The starting design is a nanobody that sits against its target through CDR3 and one face of the framework, with smaller contributions from CDR1 and CDR2. The target is an rRNA small subunit methyltransferase F RNA-binding PUA-like domain-containing protein from Thermococci, or possibly one domain of it.

Target sequence: MDVRELLIEQYGYAPDDLVLEVRGKRIYAYKPCELKEEGHEGIYIGAIEKDGIRLTIEGAFIIGPKAEKNVIELDDEKARAWMSGKDVEVGVKGNAWVILKWRNFWLGGGKLVDGVVKNYVPKERRLVL

Starting nanobody: EVQLVESGGGLVQPGGSLRLSCAASGVSFGPILAGWFRQAPGKGREFVATHGKGGGNSRTNYADSVKGRFTISRDNAGNSVYLQMNSLRAEDTAVYYCLFLVRDGYDPDDQYFYWGQGTQVTVSS

Folding the sequences together gives this model.
Amino acid sequence: MDVRELLIEQYGYAPDDLVLEVRGKRIYAYKPCELKEEGHEGIYIGAIEKDGIRLTIEGAFIIGPKAEKNVIELDDEKARAWMSGKDVEVGVKGNAWVILKWRNFWLGGGKLVDGVVKNYVPKERRLVL
Amino acid sequence: EVQLVESGGGLVQPGGSLRLSCAASGVSFGPILAGWFRQAPGKGREFVATHGKGGGNSRTNYADSVKGRFTISRDNAGNSVYLQMNSLRAEDTAVYYCLFLVRDGYDPDDQYFYWGQGTQVTVSS
């Protein structure tokens, strides 16, 4: 399945003005006219996982503002927990890769499982309060 | 290893000003997101301000309690973020923590949030 189709199916939007290139499982985005001679590698926006596309923070910044689904807004308390490396209970049922929004920022992608968005931060780098 | 060091805290009178700094070392790239939280004695750590670097719409956000009085800024080349605090009030007394989201290492999936150790701001007559 084409990555552009996957993004539309999963998030309701894929950027029309960017070329999407897959290298392994990773998705890079770039403008066609800017890459002919400069060696520009594009922006890493996401990875193809077994059950959908996980977005990076850069991908969430590009896709999130126009996404039509699978966007979860966090309040300040939940955003602080997420940024501290914790899983976040959101009360939204489903099992999908989602985009996390906090105020006017996009915190990247996460995996929603049974009302909880799973965090990827290794335990040793999490904030200890 | 990524380290964040806050500075610029201290004792100041109500109505005064302070400028906090947070410098990052051990990073390969500047922070994608930088911010400040604060913690008053006996309370949880609360959001103050953030600055985002990237393709998003807005580059700053503030807690309602500090809008118009505090300004977040950053030096992209220097991996530093600043908080200019004007018109300080007693309720601004807290330990202020900086927060960075940075890339750590070769793998583009290695993006982590890091917190500083805090700097004390005391607003007292």
């Amino acid at each position: 399945m084409d990555v552009r189709e996957l993004l539309i199916e999963q998030y309701g939007y894929a950027p029309d003005d960017l070329v999407l290139e897959v290298r392994g499982k990773r998705i890079y985005a770039y403008k066609p006219c800017e890459l002919k001679e400069e060696g520009h590698e594009g922006i890493y926006i996401g990875a193809i996982e077994k059950d959908g596309i996980r977005l990076t923070i850069e991908g969430a910044f590009i896709i999130g503002p126009k996404a039509e689904k699978n966007v979860i807004e966090l309040d300040d308390e939940k955003a602080r927990a997420w940024m501290s490396g914790k899983d976040v209970e959101v009360g939204v049922k489903g099992n999908a890769w989602v985009i996390l929004k906090w105020r006017n920022f996009w915190l990247g992608g996460g995996k929603l499982v049974d009302g909880v968005v799973k965090n990827y931060v290794p335990k040793e780098r999490r904030l200890v309060l | 290893e990524v380290q964040l060091v806050e500075s610029g805290g201290g004792l100041v009178q109500p109505g005064g000003s302070l400028r906090l700094s947070c410098a990052a070392s051990g990073v390969s790239f500047g922070p994608i997101l930088a911010g400040w939280f604060r913690q008053a004695p006996g309370k949880g750590r609360e959001f103050v301000a953030t600055h985002g670097k990237g393709g998003g719409n807005s580059r700053t956000n503030y807690a309602d309690s500090v809008k118009g009085r505090f300004t977040i800024s950053r030096d992209n080349a220097g991996n530093s973020v600043y908080l200019q605090m004007n018109s300080l009030r007693a309720e601004d007394t807290a330990v202020y923590y900086c927060l960075f989201l940075v890339r750590d290492g070769y793998d583009p999936d290695d993006q982590y949030f890091y917190w500083g150790q805090g700097t004390q701001v005391t607003v007292s007559s």

Numbering runs sequentially along each chain, without an antibody scheme. The framework covers target Arg80, Met83 and Trp102, while CDR3 forms salt bridges with target Arg26, Arg54, Glu58 and Arg125. All structures and effects on binding are computed, reflecting a model's assessment of the interface rather than measurement. Each variant is compared with the reference, the best design up to that point.

With tyrosine in place of Thr50 and asparagine in place of His51, both in CDR2, predicted affinity decreases sharply. Thr50 rests against target Trp102 and Phe105, and His51 grazes the latter. The variant has no reliable pose; tyrosine may crowd these rings, but the two effects cannot be separated.

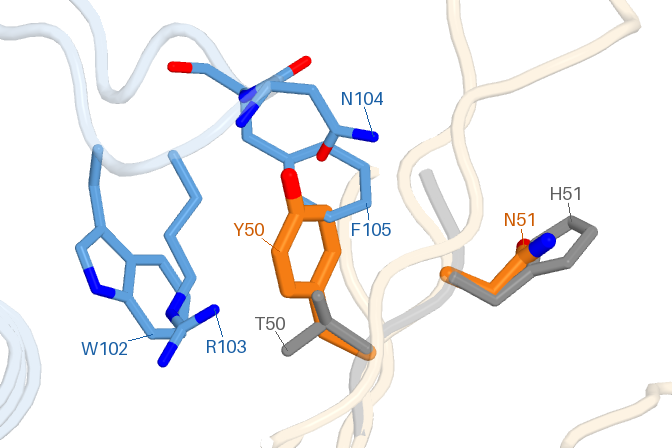
Tyrosine in place of Thr50 and asparagine in place of His51, overlaid on the reference pose, with old side chains gray, new ones orange and target Trp102 to Phe105 blue. In every panel, a dashed line is a polar contact in that particular model; the description keeps to bonds found in a majority of the models.

Alanine in place of Ile32 in CDR1 gives a poorer predicted binder. Ile32 only brushes target Ile57 and Glu58, yet the variant cannot be placed with confidence. The larger side chain may help shape the loop.

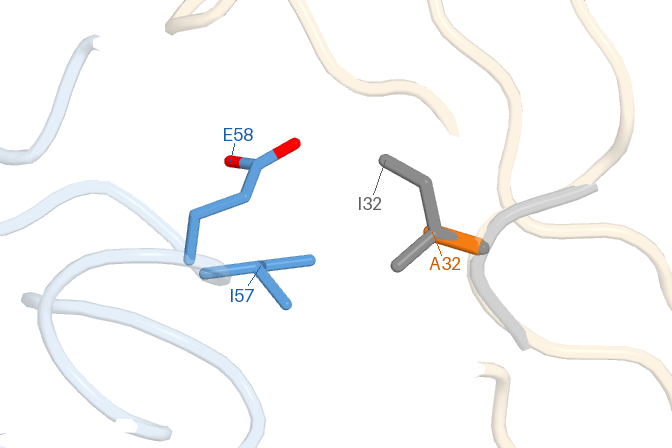
Alanine in place of Ile32, overlaid on the reference pose near target Ile57 and Glu58.

Predicted binding is much weaker with lysine in place of Ile32 and arginine in place of Tyr112. In CDR3, Tyr112 lies against target Val121, Pro122 and Arg125. No dependable pose emerges, perhaps because each substitution puts positive charge beside nonpolar surface.

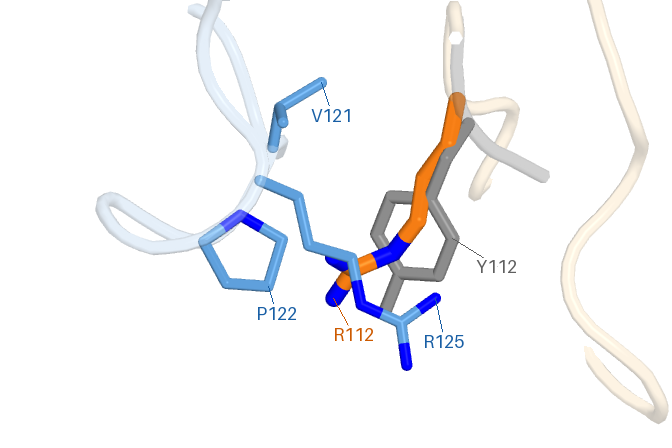
Arginine in place of Tyr112, overlaid on the reference pose beside target Val121, Pro122 and Arg125.

Glutamate in place of Tyr114 in CDR3 leaves predicted affinity about the same, and is not retained. The hydrogen bond to target Arg125 disappears and glutamate finds no lasting partner, although binder Trp115 gains contact with target Met83.

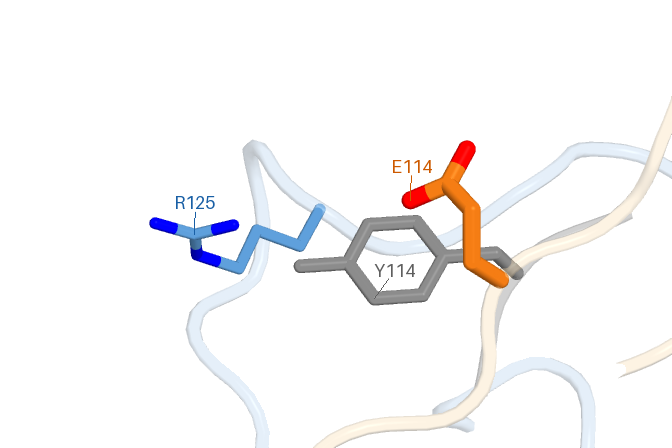
Glutamate in place of Tyr114, with target Arg125.

With glutamate in place of Asp107 in CDR3, predicted affinity decreases greatly. Asp107 forms a salt bridge with target Arg26, whereas the variant's placement is uncertain. Since charge is conserved, side-chain length probably matters here.

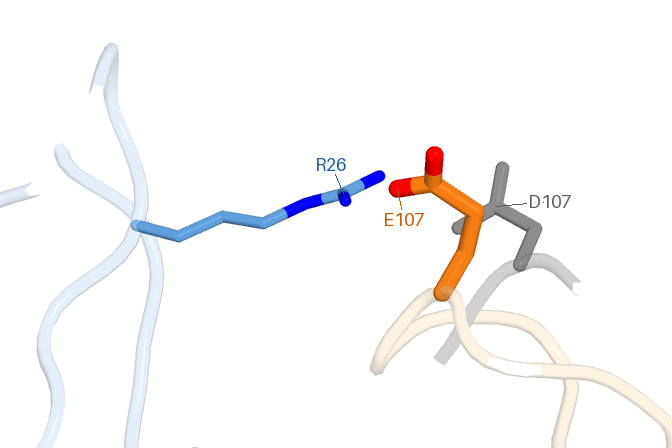
Glutamate in place of Asp107, overlaid on the reference pose beside target Arg26.

Isoleucine in place of Gly54 in CDR2 gives a better predicted binder, which becomes the reference. Glycine scarcely reaches target Phe61, while isoleucine packs against the ring, plausibly burying more nonpolar surface. Binder Ile32 and Gln111 also gain contact with target Ile57, though binder Asn61 leaves target Phe105.

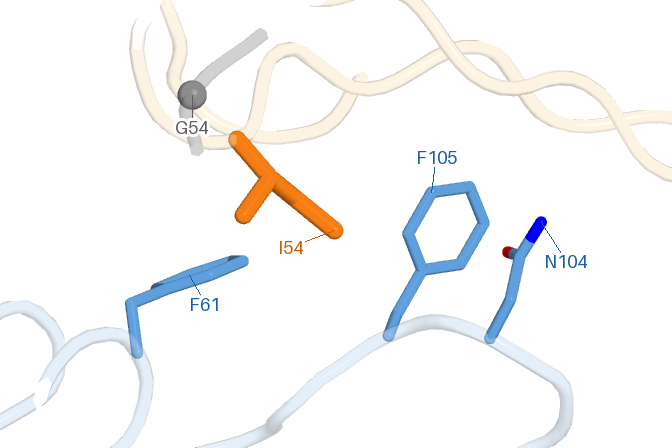
Isoleucine in place of Gly54 near target Phe61, Asn104 and Phe105, with the earlier binder overlaid on the new pose.

Glutamine in place of the binder's Arg103 makes predicted binding far weaker. This CDR3 arginine pairs with target Glu58. Neutral glutamine cannot form that salt bridge, which may explain why the variant lacks a convincing pose.

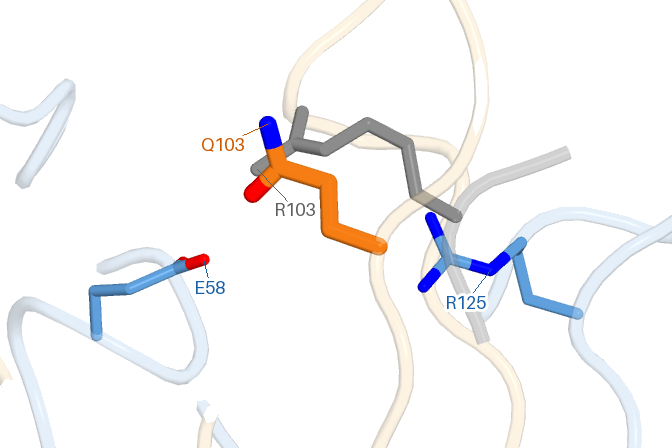
Glutamine in place of binder Arg103, with target Glu58 and Arg125.

With leucine in place of Gly55 and methionine in place of Arg59, predicted affinity increases greatly, and both CDR2 substitutions are carried forward. Position 55, previously without a stable partner, now meets target Ile43 and Ile62. Position 59 trades a hydrogen bond to the backbone of target Asn104 for packing against target Phe61, Asn104 and Phe105. Together they appear to extend coverage of a hydrophobic patch.

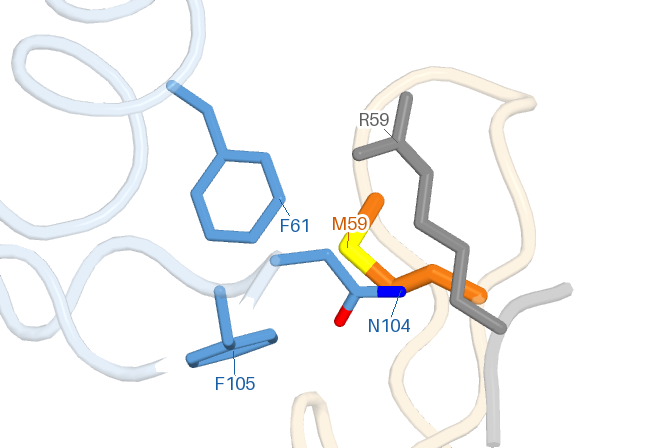
Methionine in place of Arg59, with target Phe61, Asn104 and Phe105.

Glycine in place of Met59 yields a much poorer predicted binder. Packing against target Phe61, Asn104 and Phe105 shrinks to a glancing touch on the last. Because binder Leu55 remains, this suggests that methionine contributes in its own right.

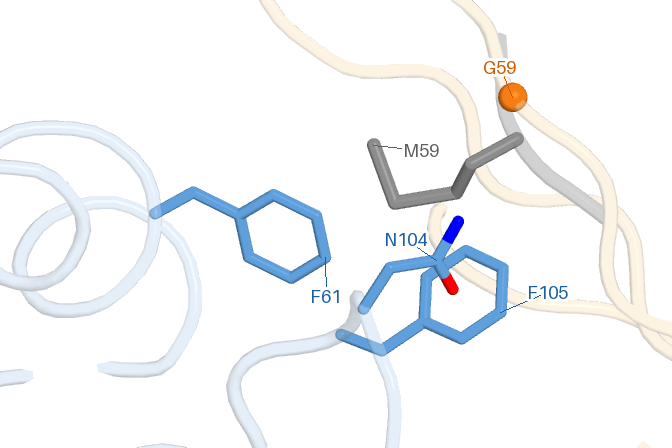
Glycine in place of Met59, with target Phe61, Asn104 and Phe105.

Predicted binding is weaker with valine in place of Leu33 in CDR1. Both residues contact target Phe105, but binder Arg45 loses its backbone hydrogen bond with target Arg80, and binder Ile54 leaves target Ile57. The shorter side chain may alter how the nanobody seats.

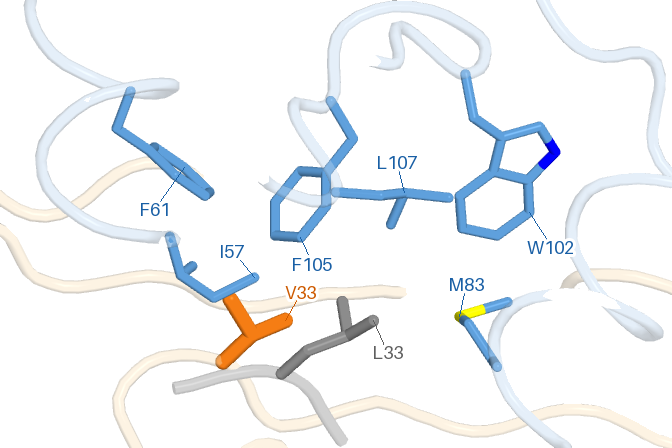
Valine in place of Leu33, among target residues including Met83, Trp102 and Phe105.

With leucine in place of Ile32, predicted affinity increases, and this variant becomes the reference. Leucine still only skims target Ile57 and Phe105, and no longer brushes Glu58. Binder Ile54 exchanges contact with target Glu58 for Phe105, while binder Gln111 loses its hydrogen bond to that glutamate. The benefit may be indirect, as leucine's own contacts do not explain it.

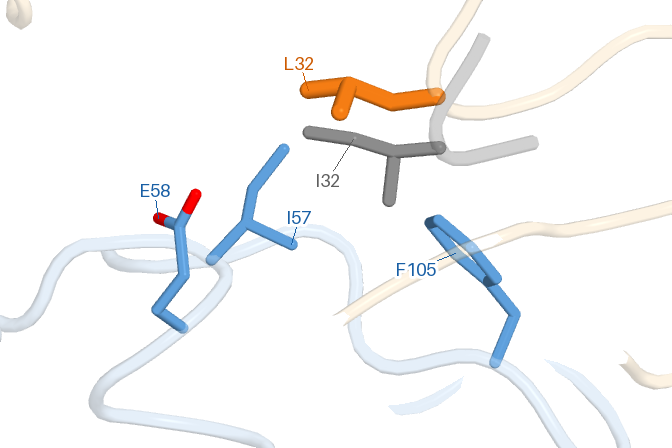
Leucine in place of Ile32, with target Ile57, Glu58 and Phe105.

Methionine in place of Leu33 makes a far poorer predicted binder. The side chain leaves target Phe105 for Phe61 and Trp106, while binder Ile54 and Met59 lose target Phe105 and Asn104, respectively. Taken with valine, this suggests that the site requires leucine's shape as well as its hydrophobicity.

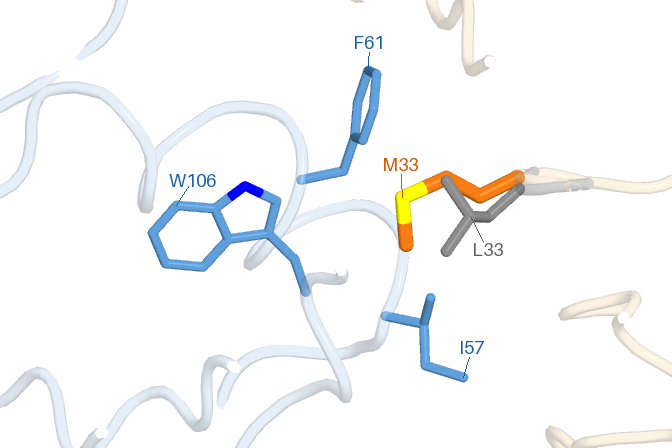
Methionine in place of Leu33 near target Ile57, Phe61 and Trp106, with the earlier binder overlaid on the new pose.

Asparagine in place of Tyr114 sharply decreases predicted affinity. The hydrogen bond to target Arg125 is lost, but that also happens with glutamate at no evident cost. The difference may lie in charge, or in neighbouring binder Trp115, which here parts from target Leu127.

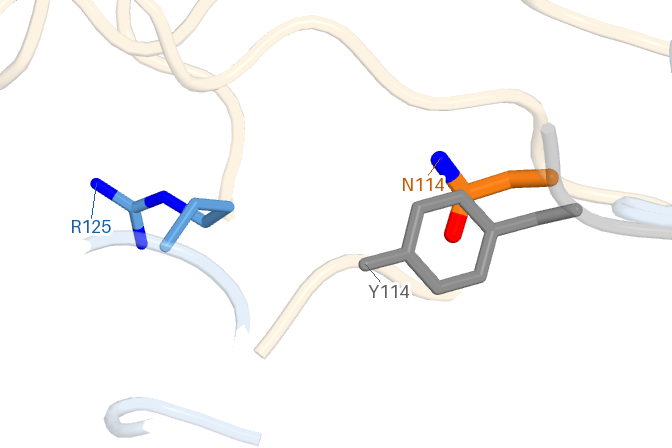
Asparagine in place of Tyr114, with target Arg125.

Predicted binding is much weaker with tryptophan in place of Leu55 and glutamate in place of Pro108. Tryptophan keeps target Ile43 and Ile62, loses Glu58 and reaches Leu18 and Lys31. In CDR3, glutamate gives up proline's packing against target Arg26 and Tyr44 and finds no steady replacement. The added bulk, the lost proline or both could be responsible.

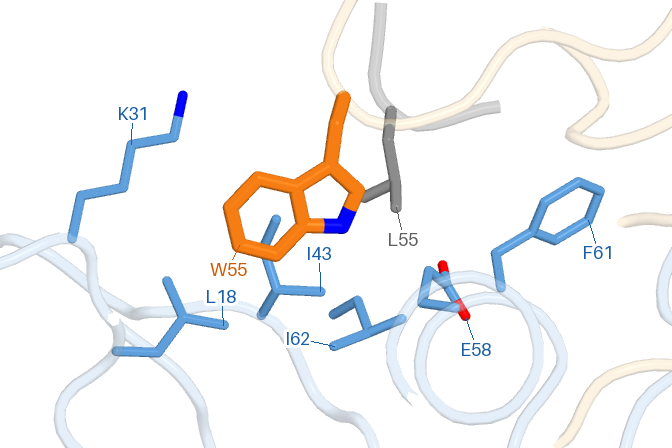
Tryptophan in place of Leu55, with target residues including Leu18, Lys31, Ile43 and Ile62.

The variant with isoleucine in place of Met59 and methionine in place of Asp109 is a poorer predicted binder. Isoleucine retains contact with target Phe61 and Asn104, although binder Thr60 loses its backbone hydrogen bond to the latter. In CDR3, methionine lies against target Tyr44, Gly46, Ala47, Arg54 and Thr56, but forfeits aspartate's salt bridges to Arg26 and Arg54 and its hydrogen bond to Tyr44. Those polar losses are a plausible cause, though neither substitution is tested alone.

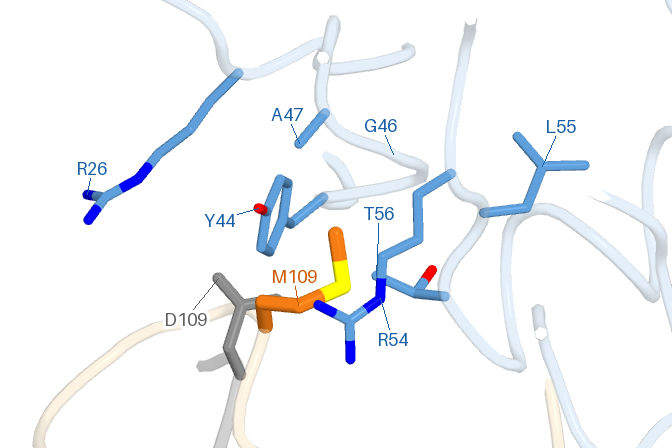
Methionine in place of Asp109, with target residues including Arg26, Tyr44 and Arg54.

With leucine in place of Ile54 and arginine in place of Met59, predicted affinity decreases steeply. Leucine stays on target Phe61 but exchanges Phe105 for Glu58 and Ile62. Arginine bonds to the backbone of target Asn104 and meets Phe105 and Trp106, leaving Phe61. This fits a preference for methionine at 59, although leucine may share the cost.

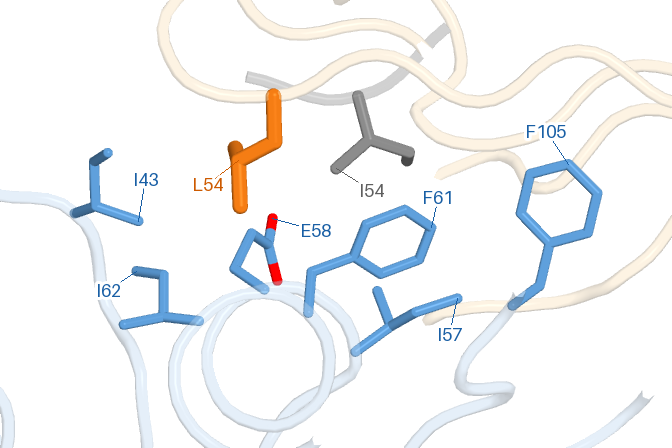
Leucine in place of Ile54, with target residues including Glu58, Phe61, Ile62 and Phe105.

Glutamine in place of Leu55 makes predicted binding far weaker. It still reaches target Ile43 and Ile62, but a polar amide probably suits these aliphatic side chains poorly. Binder Ile54 and Leu101 also lose contact with target Phe105.

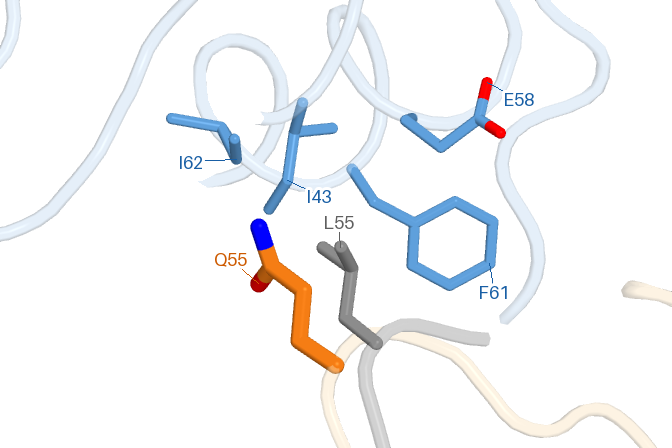
Glutamine in place of Leu55, with target Ile43, Glu58, Phe61 and Ile62.

With leucine in place of Asn57 in CDR2, predicted affinity is essentially unchanged and the reference stands. Neither side chain consistently touches the target, so the added hydrophobic surface presumably has nothing to cover.

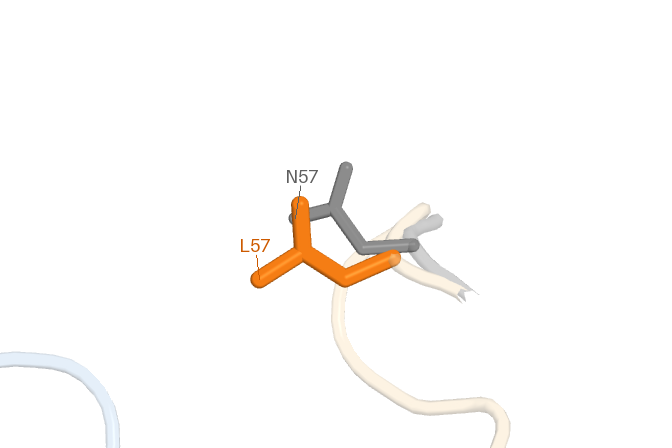
Leucine in place of Asn57, with no target residue near enough to draw.

The best design overall carries leucine in place of Ile32, isoleucine in place of Gly54, leucine in place of Gly55 and methionine in place of Arg59. It is a much better predicted binder than the starting nanobody, and its interface is modelled with confidence.

Final nanobody: EVQLVESGGGLVQPGGSLRLSCAASGVSFGPLLAGWFRQAPGKGREFVATHGKILGNSMTNYADSVKGRFTISRDNAGNSVYLQMNSLRAEDTAVYYCLFLVRDGYDPDDQYFYWGQGTQVTVSS

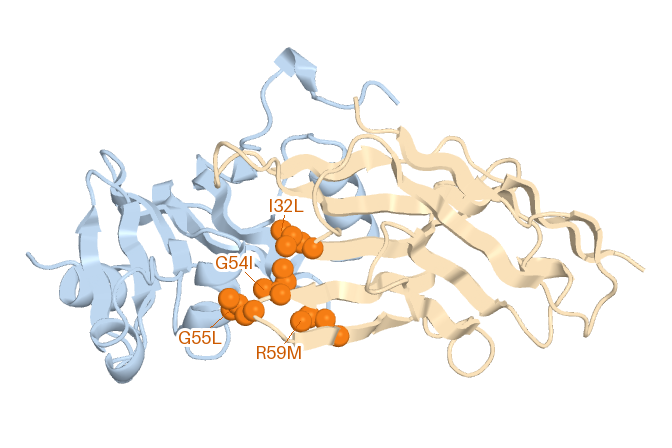
The final complex, with the target pale blue, the binder pale orange and side chains that differ from the start as orange spheres.

Against this target, the predictions favor nonpolar side chains fitted to the patch formed by target Ile43, Phe61, Ile62 and Phe105. Binder Ile54, Leu55, Met59 and Leu33 supply them, with Leu32 at the edge. In CDR3, they favor keeping Arg103 opposite target Glu58 and Asp107 opposite target Arg26. Binder Pro108, Asp109 and Tyr112 also appear worth keeping, though that evidence comes from paired substitutions. Framework Phe37 and Phe47 remain against target Trp102, but their contribution is untested.

The predictions disfavor trimming binder positions 32 or 59, placing a polar amide at 55 or 114, and neutralizing 103. Even conservative changes of shape at 33 or length at 107 lower predicted affinity, while added hydrophobicity away from the target, as at binder position 57, brings no predicted gain.